Q: What surface does this antibody Fv cover on its target, a glyoxalase from Streptomyces alboflavus?

The target sequence: MSILKTYARLYADSVEQSLPLLQQLTGSDEPDFRFTDGEVQLVGIGDFLLFAGPPEERAKHMHGSATVVVADLDDLTETLLAAGAVITEAATPAPTGRYLYARHAGGPEVEYVEWTPELVRRVVPR

The starting Fv: VH: EVQLVESGGGVVQPGRSLRLSCAASEFTVGKYEMHWVRQAPGKGLEWVALIVPGGDDKYYADSVKGRFTISRDNSKNTLYLQMNSLRAEDTAVYYCARHDFDPNFTGKATEVWGQGTTVTVSS VL: EIVMTQSPAFMSATPGDKVNISCKASQDIRNYVNWYQQKPGEAAIFIIQEASILAPGISPRFSGSGYGTDFTLTINNIESEDAAYYFCLQLDVDLYTFGGGTKVEIK

The two are predicted to dock like this:
Amino acid sequence: MSILKTYARLYADSVEQSLPLLQQLTGSDEPDFRFTDGEVQLVGIGDFLLFAGPPEERAKHMHGSATVVVADLDDLTETLLAAGAVITEAATPAPTGRYLYARHAGGPEVEYVEWTPELVRRVVPR
Amino acid sequence: EVQLVESGGGVVQPGRSLRLSCAASEFTVGKYEMHWVRQAPGKGLEWVALIVPGGDDKYYADSVKGRFTISRDNSKNTLYLQMNSLRAEDTAVYYCARHDFDPNFTGKATEVWGQGTTVTVSS
Amino acid sequence: EIVMTQSPAFMSATPGDKVNISCKASQDIRNYVNWYQQKPGEAAIFIIQEASILAPGISPRFSGSGYGTDFTLTINNIESEDAAYYFCLQLDVDLYTFGGGTKVEIK
């Protein structure tokens, strides 16, 4: 099991209002990725994952405490289940790869993501 | 229109070198993951090499590792494949391809391929 | 190295047929399989992303399925324009490997 990256999740009205400060704070000019899910834009920059859009729409993402990128979701799932976690949203395709949500035993709900090999090569230092 | 045009193919003897070029238009080659793929006569496709956008990280198929080098020159908007120590089995049509890995994803990848340039390695 | 085995190598179909092309990986590659169409003398065209996602601009008559080692490209209501070679490609973590290809002819 390999964790490749962890994102702190942020929720905002728009990318345009929020991105400039994040670029300044992280020293990153370009997001790692940016895509739209319905009316919500998801932007990965530095160690932040920004969910920007109408309050009702972005609220659908607020149940996750963190986003953790792993090398292999199948291996991760085995570890989670052995530790008593529950898969609350099954592995689902996304532009960056695929994701699931799991609730840790007695604890948080976390989004776990497996990136496409292309995105891993772009973002994770060799 | 987004286009890729390969050039530099030809007939060469085993052990010699050849450099292929792939000229890009209407996009910046350095912003995309770029690939070389080859196809031997009457055979299927074989991935050869890729170069990562932004940096210079490079990956090669085992069949060409140590002999081939992928590179790019952003000032000329051109991708290259330097092929050294050529062998008969390197005979193929060589395609360059762009994988659309733009940070502003719309949810689906796209690819653009050139029309290919032919390399023949024979005595 | 991962070996991708395609079958059949050749098939002939009649317009309107439903055809299936198989691609089997020598080890588990999850869903990291793309499919390509190549007409003679042309570069390949990207048609299916990651086992099942239809590429932009590609007819919904094409679909893909599979996970792990067994993958299928399906062409529903096949048309004469679908005559081509079809290739699968594995793209799991390290390297890319194409299958041997399937030639589809339309009568």
């Amino acid at each position: 099991m390999s964790i490749l990256k962890t994102y702190a999740r942020l929720y905002a009205d728009s990318v345009e209002q929020s991105l400039p400060l994040l670029q300044q704070l992280t020293g990153s000019d370009e997001p790692d990725f940016r895509f739209t899910d319905g009316e919500v834009q998801l932007v990965g920059i530095g160690d932040f994952l920004l969910f920007a859009g109408p309050p009702e729409e972005r609220a659908k993402h607020m149940h996750g405490s963190a986003t953790v990128v792993v090398a292999d979701l199948d291996d991760l799932t085995e570890t989670l289940l052995a530790a008593g976690a529950v898969i609350t949203e099954a592995a689902t395709p996304a532009p960056t790869g695929r994701y699931l949500y799991a609730r840790h035993a007695g604890g948080p709900e976390v989004e776990y993501v497996e990136w496409t090999p292309e995105l891993v090569r772009r973002v994770v230092p060799r | 229109e987004v286009q890729l045009v390969e050039s530099g193919g030809g007939v060469v003897q085993p052990g010699r070198s050849l450099r292929l070029s792939c000229a890009a238009s209407e996009f910046t080659v350095g912003k995309y993951e770029m690939h070389w793929v080859r196809q031997a006569p009457g055979k299927g496709l074989e991935w050869v090499a890729l170069i990562v956008p932004g940096g210079d990280d490079k990956y090669y198929a085992d069949s060409v590792k140590g002999r081939f080098t992928i590179s790019r020159d952003n000032s000329k908007n051109t991708l290259y494949l330097q092929m050294n120590s050529l062998r008969a089995e390197d005979t193929a049509v060589y395609y360059c391809a762009r994988h659309d890995f733009d940070p502003n994803f719309t949810g689906k990848a796209t690819e653009v391929w050139g029309q290919g340039t032919t390399v023949t390695v024979s005595s | 190295e991962i070996v991708m085995t395609q079958s059949p190598a050749f098939m002939s179909a009649t317009p309107g047929d439903k055809v299936n092309i198989s691609c089997k990986a020598s080890q588990d590659i999850r869903n990291y399989v793309n499919w390509y169409q190549q007409k003679p003398g042309e570069a390949a065209i990207f048609i299916i992303q990651e086992a099942s996602i239809l590429a932009p601009g590609i007819s919904p008559r094409f679909s893909g399925s599979g996970y792990g080692t067994d993958f299928t490209l399906t062409i529903n209501n096949i048309e004469s324009e679908d005559a081509a070679y079809y290739f699968c490609l594995q793209l799991d973590v390290d390297l890319y490997t194409f299958g041997g290809g399937t030639k589809v002819e339309i009568k």

A: It covers the C-terminal helix, Pro117 to Arg122, the tail ending at Arg126, and nearby strands and loops. Numbering is sequential along each chain. Antibody residues are marked heavy or light, and all others belong to the target. Every structure and outcome here comes from computational prediction rather than measurement.

Q: What comes of changing heavy histidine 99 to phenylalanine and light tyrosine 32 to alanine?

A: Heavy His99 rests against Glu118, while light Tyr32 hydrogen-bonds to Glu114 and touches Pro117. The design ranks about level with the start, which remains the baseline, our best so far. Neither replacement holds a steady contact, but heavy Lys31 gains a salt bridge to Glu30, possibly offsetting the losses.

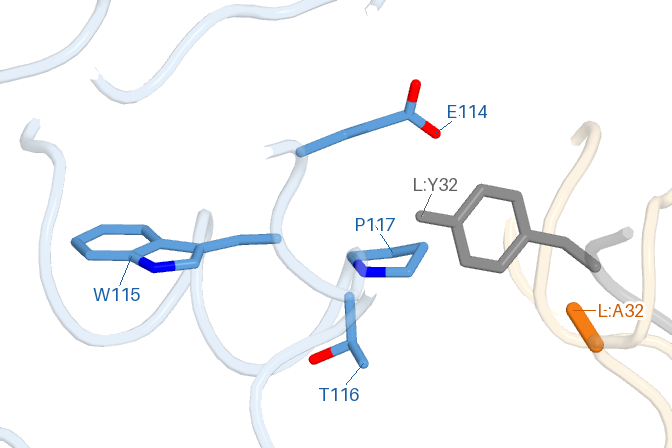
Light tyrosine 32 to alanine near Glu114 and Pro117, with the old side chain gray, the new orange and the target blue. Here and below, any dashes link polar atoms that lie close in one sampled model; the text counts only contacts that most of the models share.

Q: And heavy glutamate 33 to alanine with heavy tyrosine 59 to valine?

A: Heavy Glu33 forms a salt bridge with Arg121, and heavy Tyr59 lies against Arg121 and Arg126. The pair is predicted to impair binding severely. The Fv can no longer be placed reliably, so its contacts are unknown. Removing both a countercharge and an aromatic face from Arg121 may be responsible.

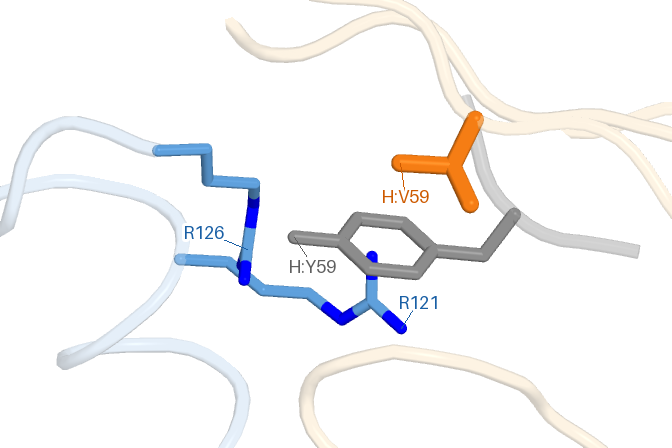
Heavy tyrosine 59 to valine, with Arg121 and Arg126.

Q: What about heavy asparagine 104 to aspartate and light arginine 30 to glycine?

A: Heavy Asn104 grazes Arg34, and light Arg30 makes salt bridges with Asp72 and Glu114. The ranking hardly moves, so the baseline stays. Heavy Asp104 only brushes Arg34 and Phe35, and light Gly30 loses the bridges. They may be worth little, or new contacts elsewhere with Pro117, Arg121 and Arg126 may compensate.

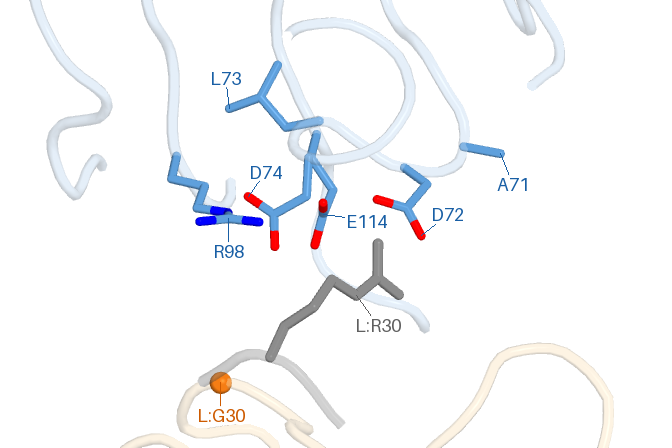
Light arginine 30 to glycine, with Asp72, Asp74, Arg98 and Glu114.

Q: How do heavy glutamate 33 to glycine, heavy leucine 50 to glutamate and light leucine 91 to valine fare?

A: Heavy Glu33 and heavy Leu50 both meet Arg121, while light Leu91 skims Pro117 and Glu118. The modelled interface deteriorates. Heavy Glu50 takes over the Arg121 salt bridge and light Val91 still skims Pro117, but heavy Val52 loses its contact with Arg121. Relocating the charge perhaps costs the nonpolar support along the arginine's stem.

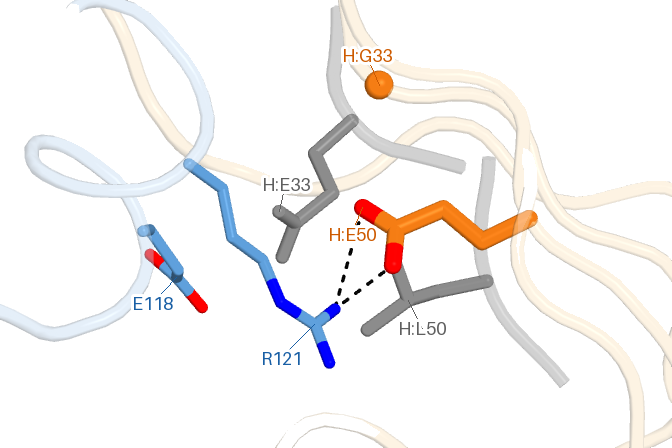
Heavy leucine 50 to glutamate and heavy glutamate 33 to glycine, with Glu118 and Arg121.

Q: What of heavy asparagine 104 to aspartate, light leucine 91 to glutamate and light aspartate 92 to asparagine?

A: The original contacts are all faint: heavy Asn104 with Arg34, both light residues with Pro117, and light Leu91 also with Glu118. This design ranks higher and becomes the baseline. Heavy Asp104 settles against Arg34, light Glu91 pairs with Arg121, and light Asn92 makes a backbone hydrogen bond to Arg121. Fuller engagement of that arginine is a plausible reason.

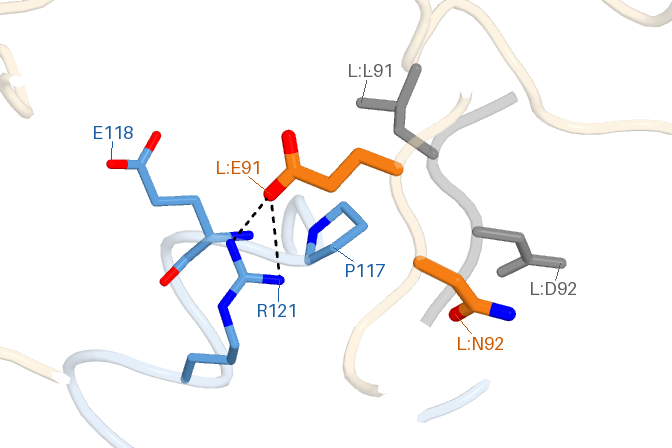
Light leucine 91 to glutamate and light aspartate 92 to asparagine, with Pro117, Glu118 and Arg121.

Q: And heavy proline 103 to glycine with light valine 93 to tyrosine?

A: Heavy Pro103 hydrogen-bonds to Arg34, backbone to backbone. Light Val93 touches Pro117 and Val120 and has a backbone bond to Arg121. The change is computed to be strongly unfavorable. Light Tyr93 lies against Val120 and Arg121, but the Fv shifts, the Arg34 bond disappears, and heavy Phe105 leaves Phe33 and Phe35. Glycine may loosen the loop, or tyrosine's bulk may displace the Fv.

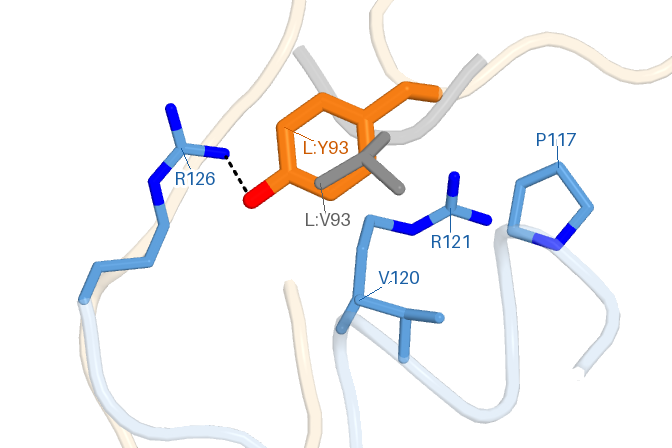
Light valine 93 to tyrosine, with Pro117, Val120 and Arg121.

Q: What follows from heavy histidine 99 to proline, heavy aspartate 104 to leucine and light tyrosine 32 to asparagine?

A: Heavy His99 hydrogen-bonds to Glu118, heavy Asp104 meets Arg34, and light Tyr32 covers Thr116 and Pro117. Together these mutations are expected to hurt. Heavy Pro99 loses Glu118, heavy Leu104 turns to Pro31, and light Asn32 keeps only Pro117. Lost polar contacts could explain it, as could proline distorting the base of CDR-H3.

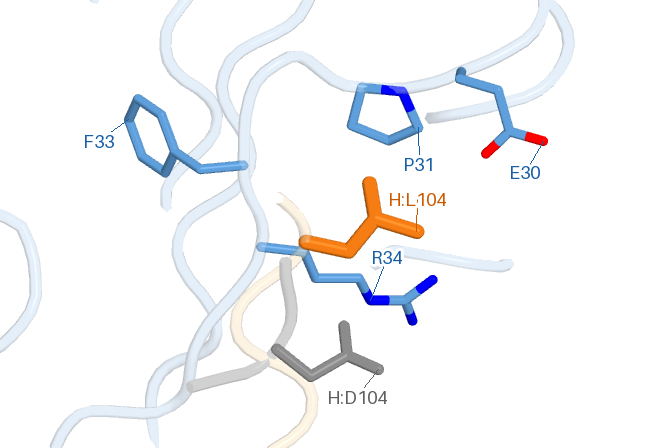
Heavy aspartate 104 to leucine, with Pro31 and Arg34.

Q: Suppose two positions revert, heavy aspartate 104 to asparagine and light glutamate 91 to leucine?

A: Heavy Asp104 contacts Arg34, and light Glu91 engages Pro117, the Glu118 backbone and Arg121. Predicted binding is essentially unchanged, and the baseline keeps both acids. The restored residues make only glancing contact. Light Asn92 is this design's sole difference from the start, so it appears to carry the earlier gain.

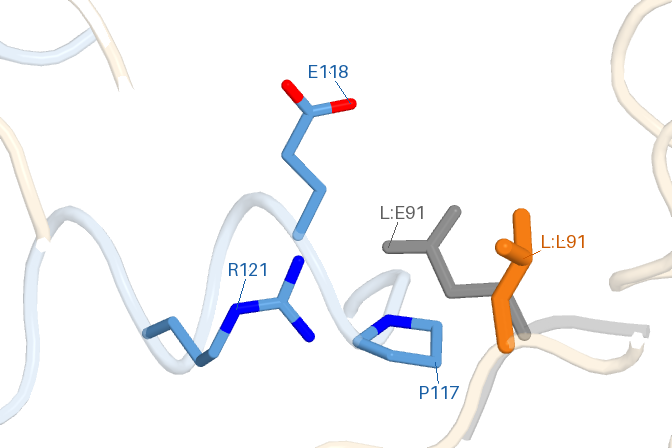
Light glutamate 91 to leucine, with Pro117, Glu118 and Arg121.

Q: How about heavy proline 53 to leucine with light asparagine 92 to aspartate?

A: Heavy Pro53 sits against Arg122, and light Asn92 has its backbone bond to Arg121. The design ranks far lower. Heavy Leu53 still reaches Arg122, but light Asp92 has no lasting contact. That fits a preference for the neutral amide, although losing proline may also unsettle CDR-H2.

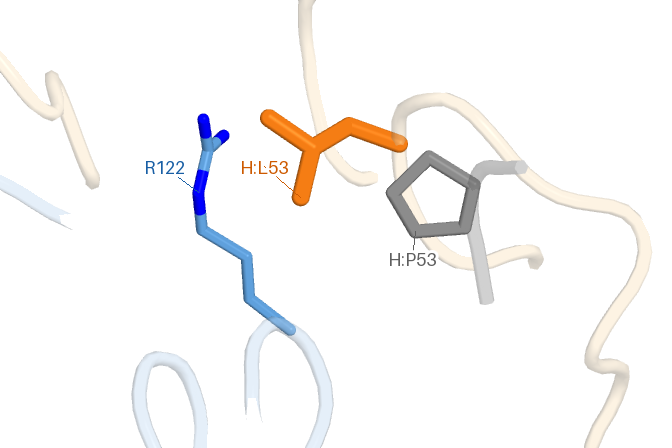
Heavy proline 53 to leucine, with Arg122.

Q: And heavy aspartate 100 to glutamate with heavy alanine 109 to serine?

A: Neither original residue contacts the target consistently. The modelled interface improves, and both mutations join the baseline. Heavy Glu100 just brushes Glu118 and heavy Ser109 makes no steady contact, so the contacts leave this gain unexplained.

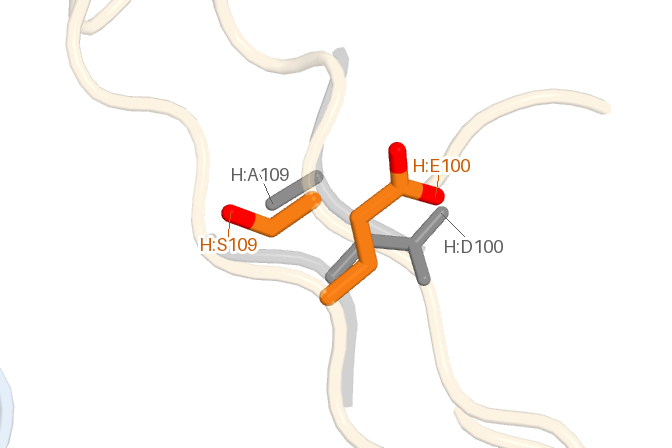
Heavy aspartate 100 to glutamate and heavy alanine 109 to serine, with no target residue close enough to show.

Q: What happens with heavy proline 53 to leucine, heavy aspartate 57 to threonine and heavy phenylalanine 105 to tyrosine?

A: Heavy Pro53 touches Arg122, heavy Asp57 bonds to the Arg126 backbone, and heavy Phe105 nestles among Phe33, Phe35, Pro95 and Thr96. The combination is predicted to impair binding greatly. Heavy Leu53 and heavy Tyr105 keep those neighbors, but heavy Thr57 moves to Pro125 and heavy Lys58 loses its backbone bond to Arg126. A loosened tail may be the cause, though heavy Leu53 is also suspect, having now appeared in two steep declines.

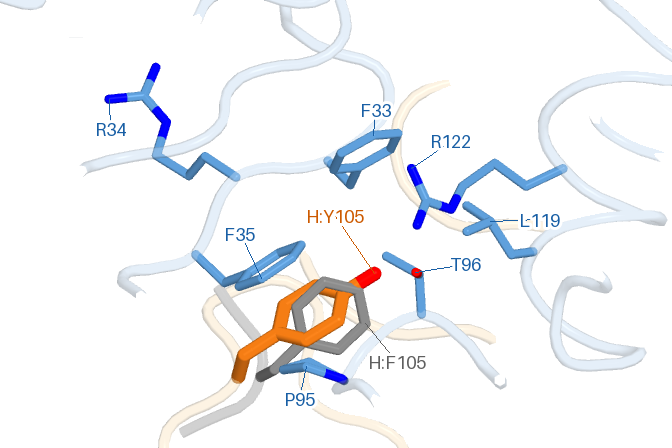
Heavy phenylalanine 105 to tyrosine, with Phe33, Phe35, Pro95 and Thr96.

Q: What about light arginine 30 to alanine and light tyrosine 96 to tryptophan?

A: Light Arg30 now pairs with Asp72, Asp74 and Glu114, while light Tyr96 touches and hydrogen-bonds to Arg121. The modelled interface deteriorates sharply. Neither replacement keeps a steady contact. Because an earlier design tolerates losing light Arg30, suspicion falls on tryptophan's bulk, though neither mutation appears alone.

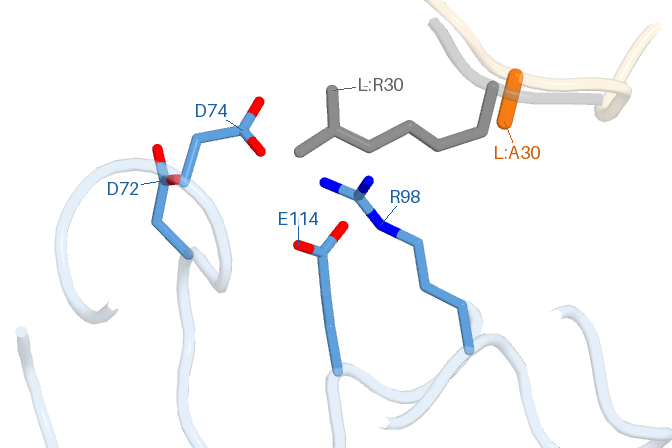
Light arginine 30 to alanine, with Asp72, Asp74, Arg98 and Glu114.

Q: And heavy glutamate 33 to aspartate with heavy phenylalanine 105 to leucine?

A: Heavy Glu33 pairs with Arg121, and heavy Phe105 occupies the patch around Phe33 and Phe35. The computed effect is about neutral, leaving the baseline in place. Heavy Asp33 pairs with Arg122 instead, and heavy Leu105 keeps the same neighbors, suggesting that this patch accepts a nonpolar side chain without a ring.

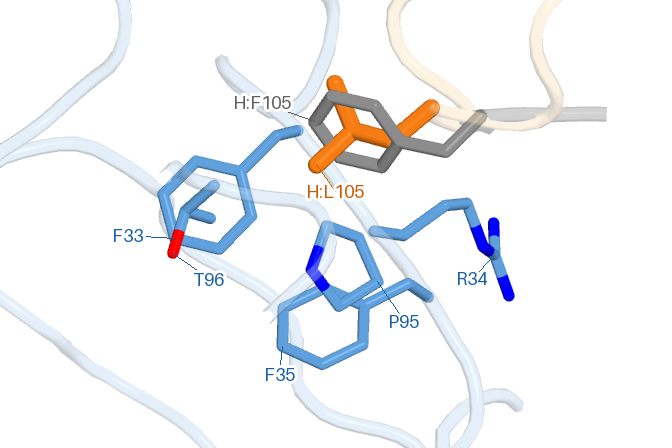
Heavy phenylalanine 105 to leucine, with Phe33, Phe35, Pro95 and Thr96.

Q: How do heavy glycine 54 to asparagine and light tyrosine 96 to asparagine fare?

A: Heavy Gly54 has no regular target partner, while light Tyr96 hydrogen-bonds to Arg121. The pair is predicted to improve binding and enters the baseline. Heavy Asn54 finds no partner either, and light Asn96 only grazes Arg121. No new contact explains the gain, although a smaller residue might ease crowding beside the arginine.

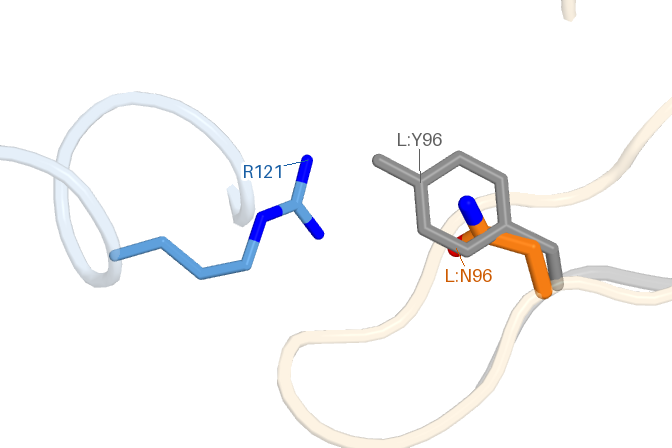
Light tyrosine 96 to asparagine, with Arg121.

Q: Which design is best overall?

A: This latest one, which ranks far higher than the start and has a confidently predicted interface. It carries heavy Asn54, Glu100, Asp104 and Ser109, and light Glu91, Asn92 and Asn96.

Its sequence: VH: EVQLVESGGGVVQPGRSLRLSCAASEFTVGKYEMHWVRQAPGKGLEWVALIVPNGDDKYYADSVKGRFTISRDNSKNTLYLQMNSLRAEDTAVYYCARHEFDPDFTGKSTEVWGQGTTVTVSS VL: EIVMTQSPAFMSATPGDKVNISCKASQDIRNYVNWYQQKPGEAAIFIIQEASILAPGISPRFSGSGYGTDFTLTINNIESEDAAYYFCLQENVDLNTFGGGTKVEIK

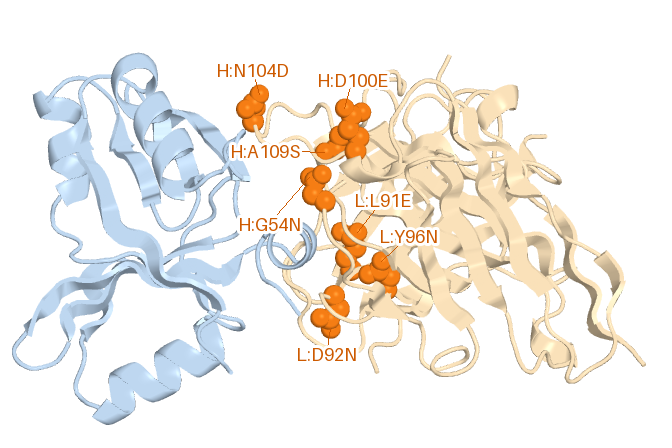
The final complex, with the target pale blue, the Fv pale orange and side chains that differ from the start as orange spheres.

Q: So what does this target want from a binder?

A: The predictions favor surrounding Arg121 with an acid at heavy 33, nonpolar or aromatic support at heavy 50, 52 and 59, and asparagine at light 92, the best-supported single gain. Light Glu91 adds a salt bridge but seems dispensable. Elsewhere, the best design keeps heavy Phe101 against the helix, heavy Asp57 bonded to Arg126, heavy Pro103 bonded to Arg34, and a hydrophobic heavy 105 against Phe33 and Phe35.

They disfavor stripping both charge and packing from around Arg121, bulkier residues at light 93 or 96, and replacing the prolines at heavy 53 or 103. Those warnings come from combined mutations, so the blame on any single position remains an inference.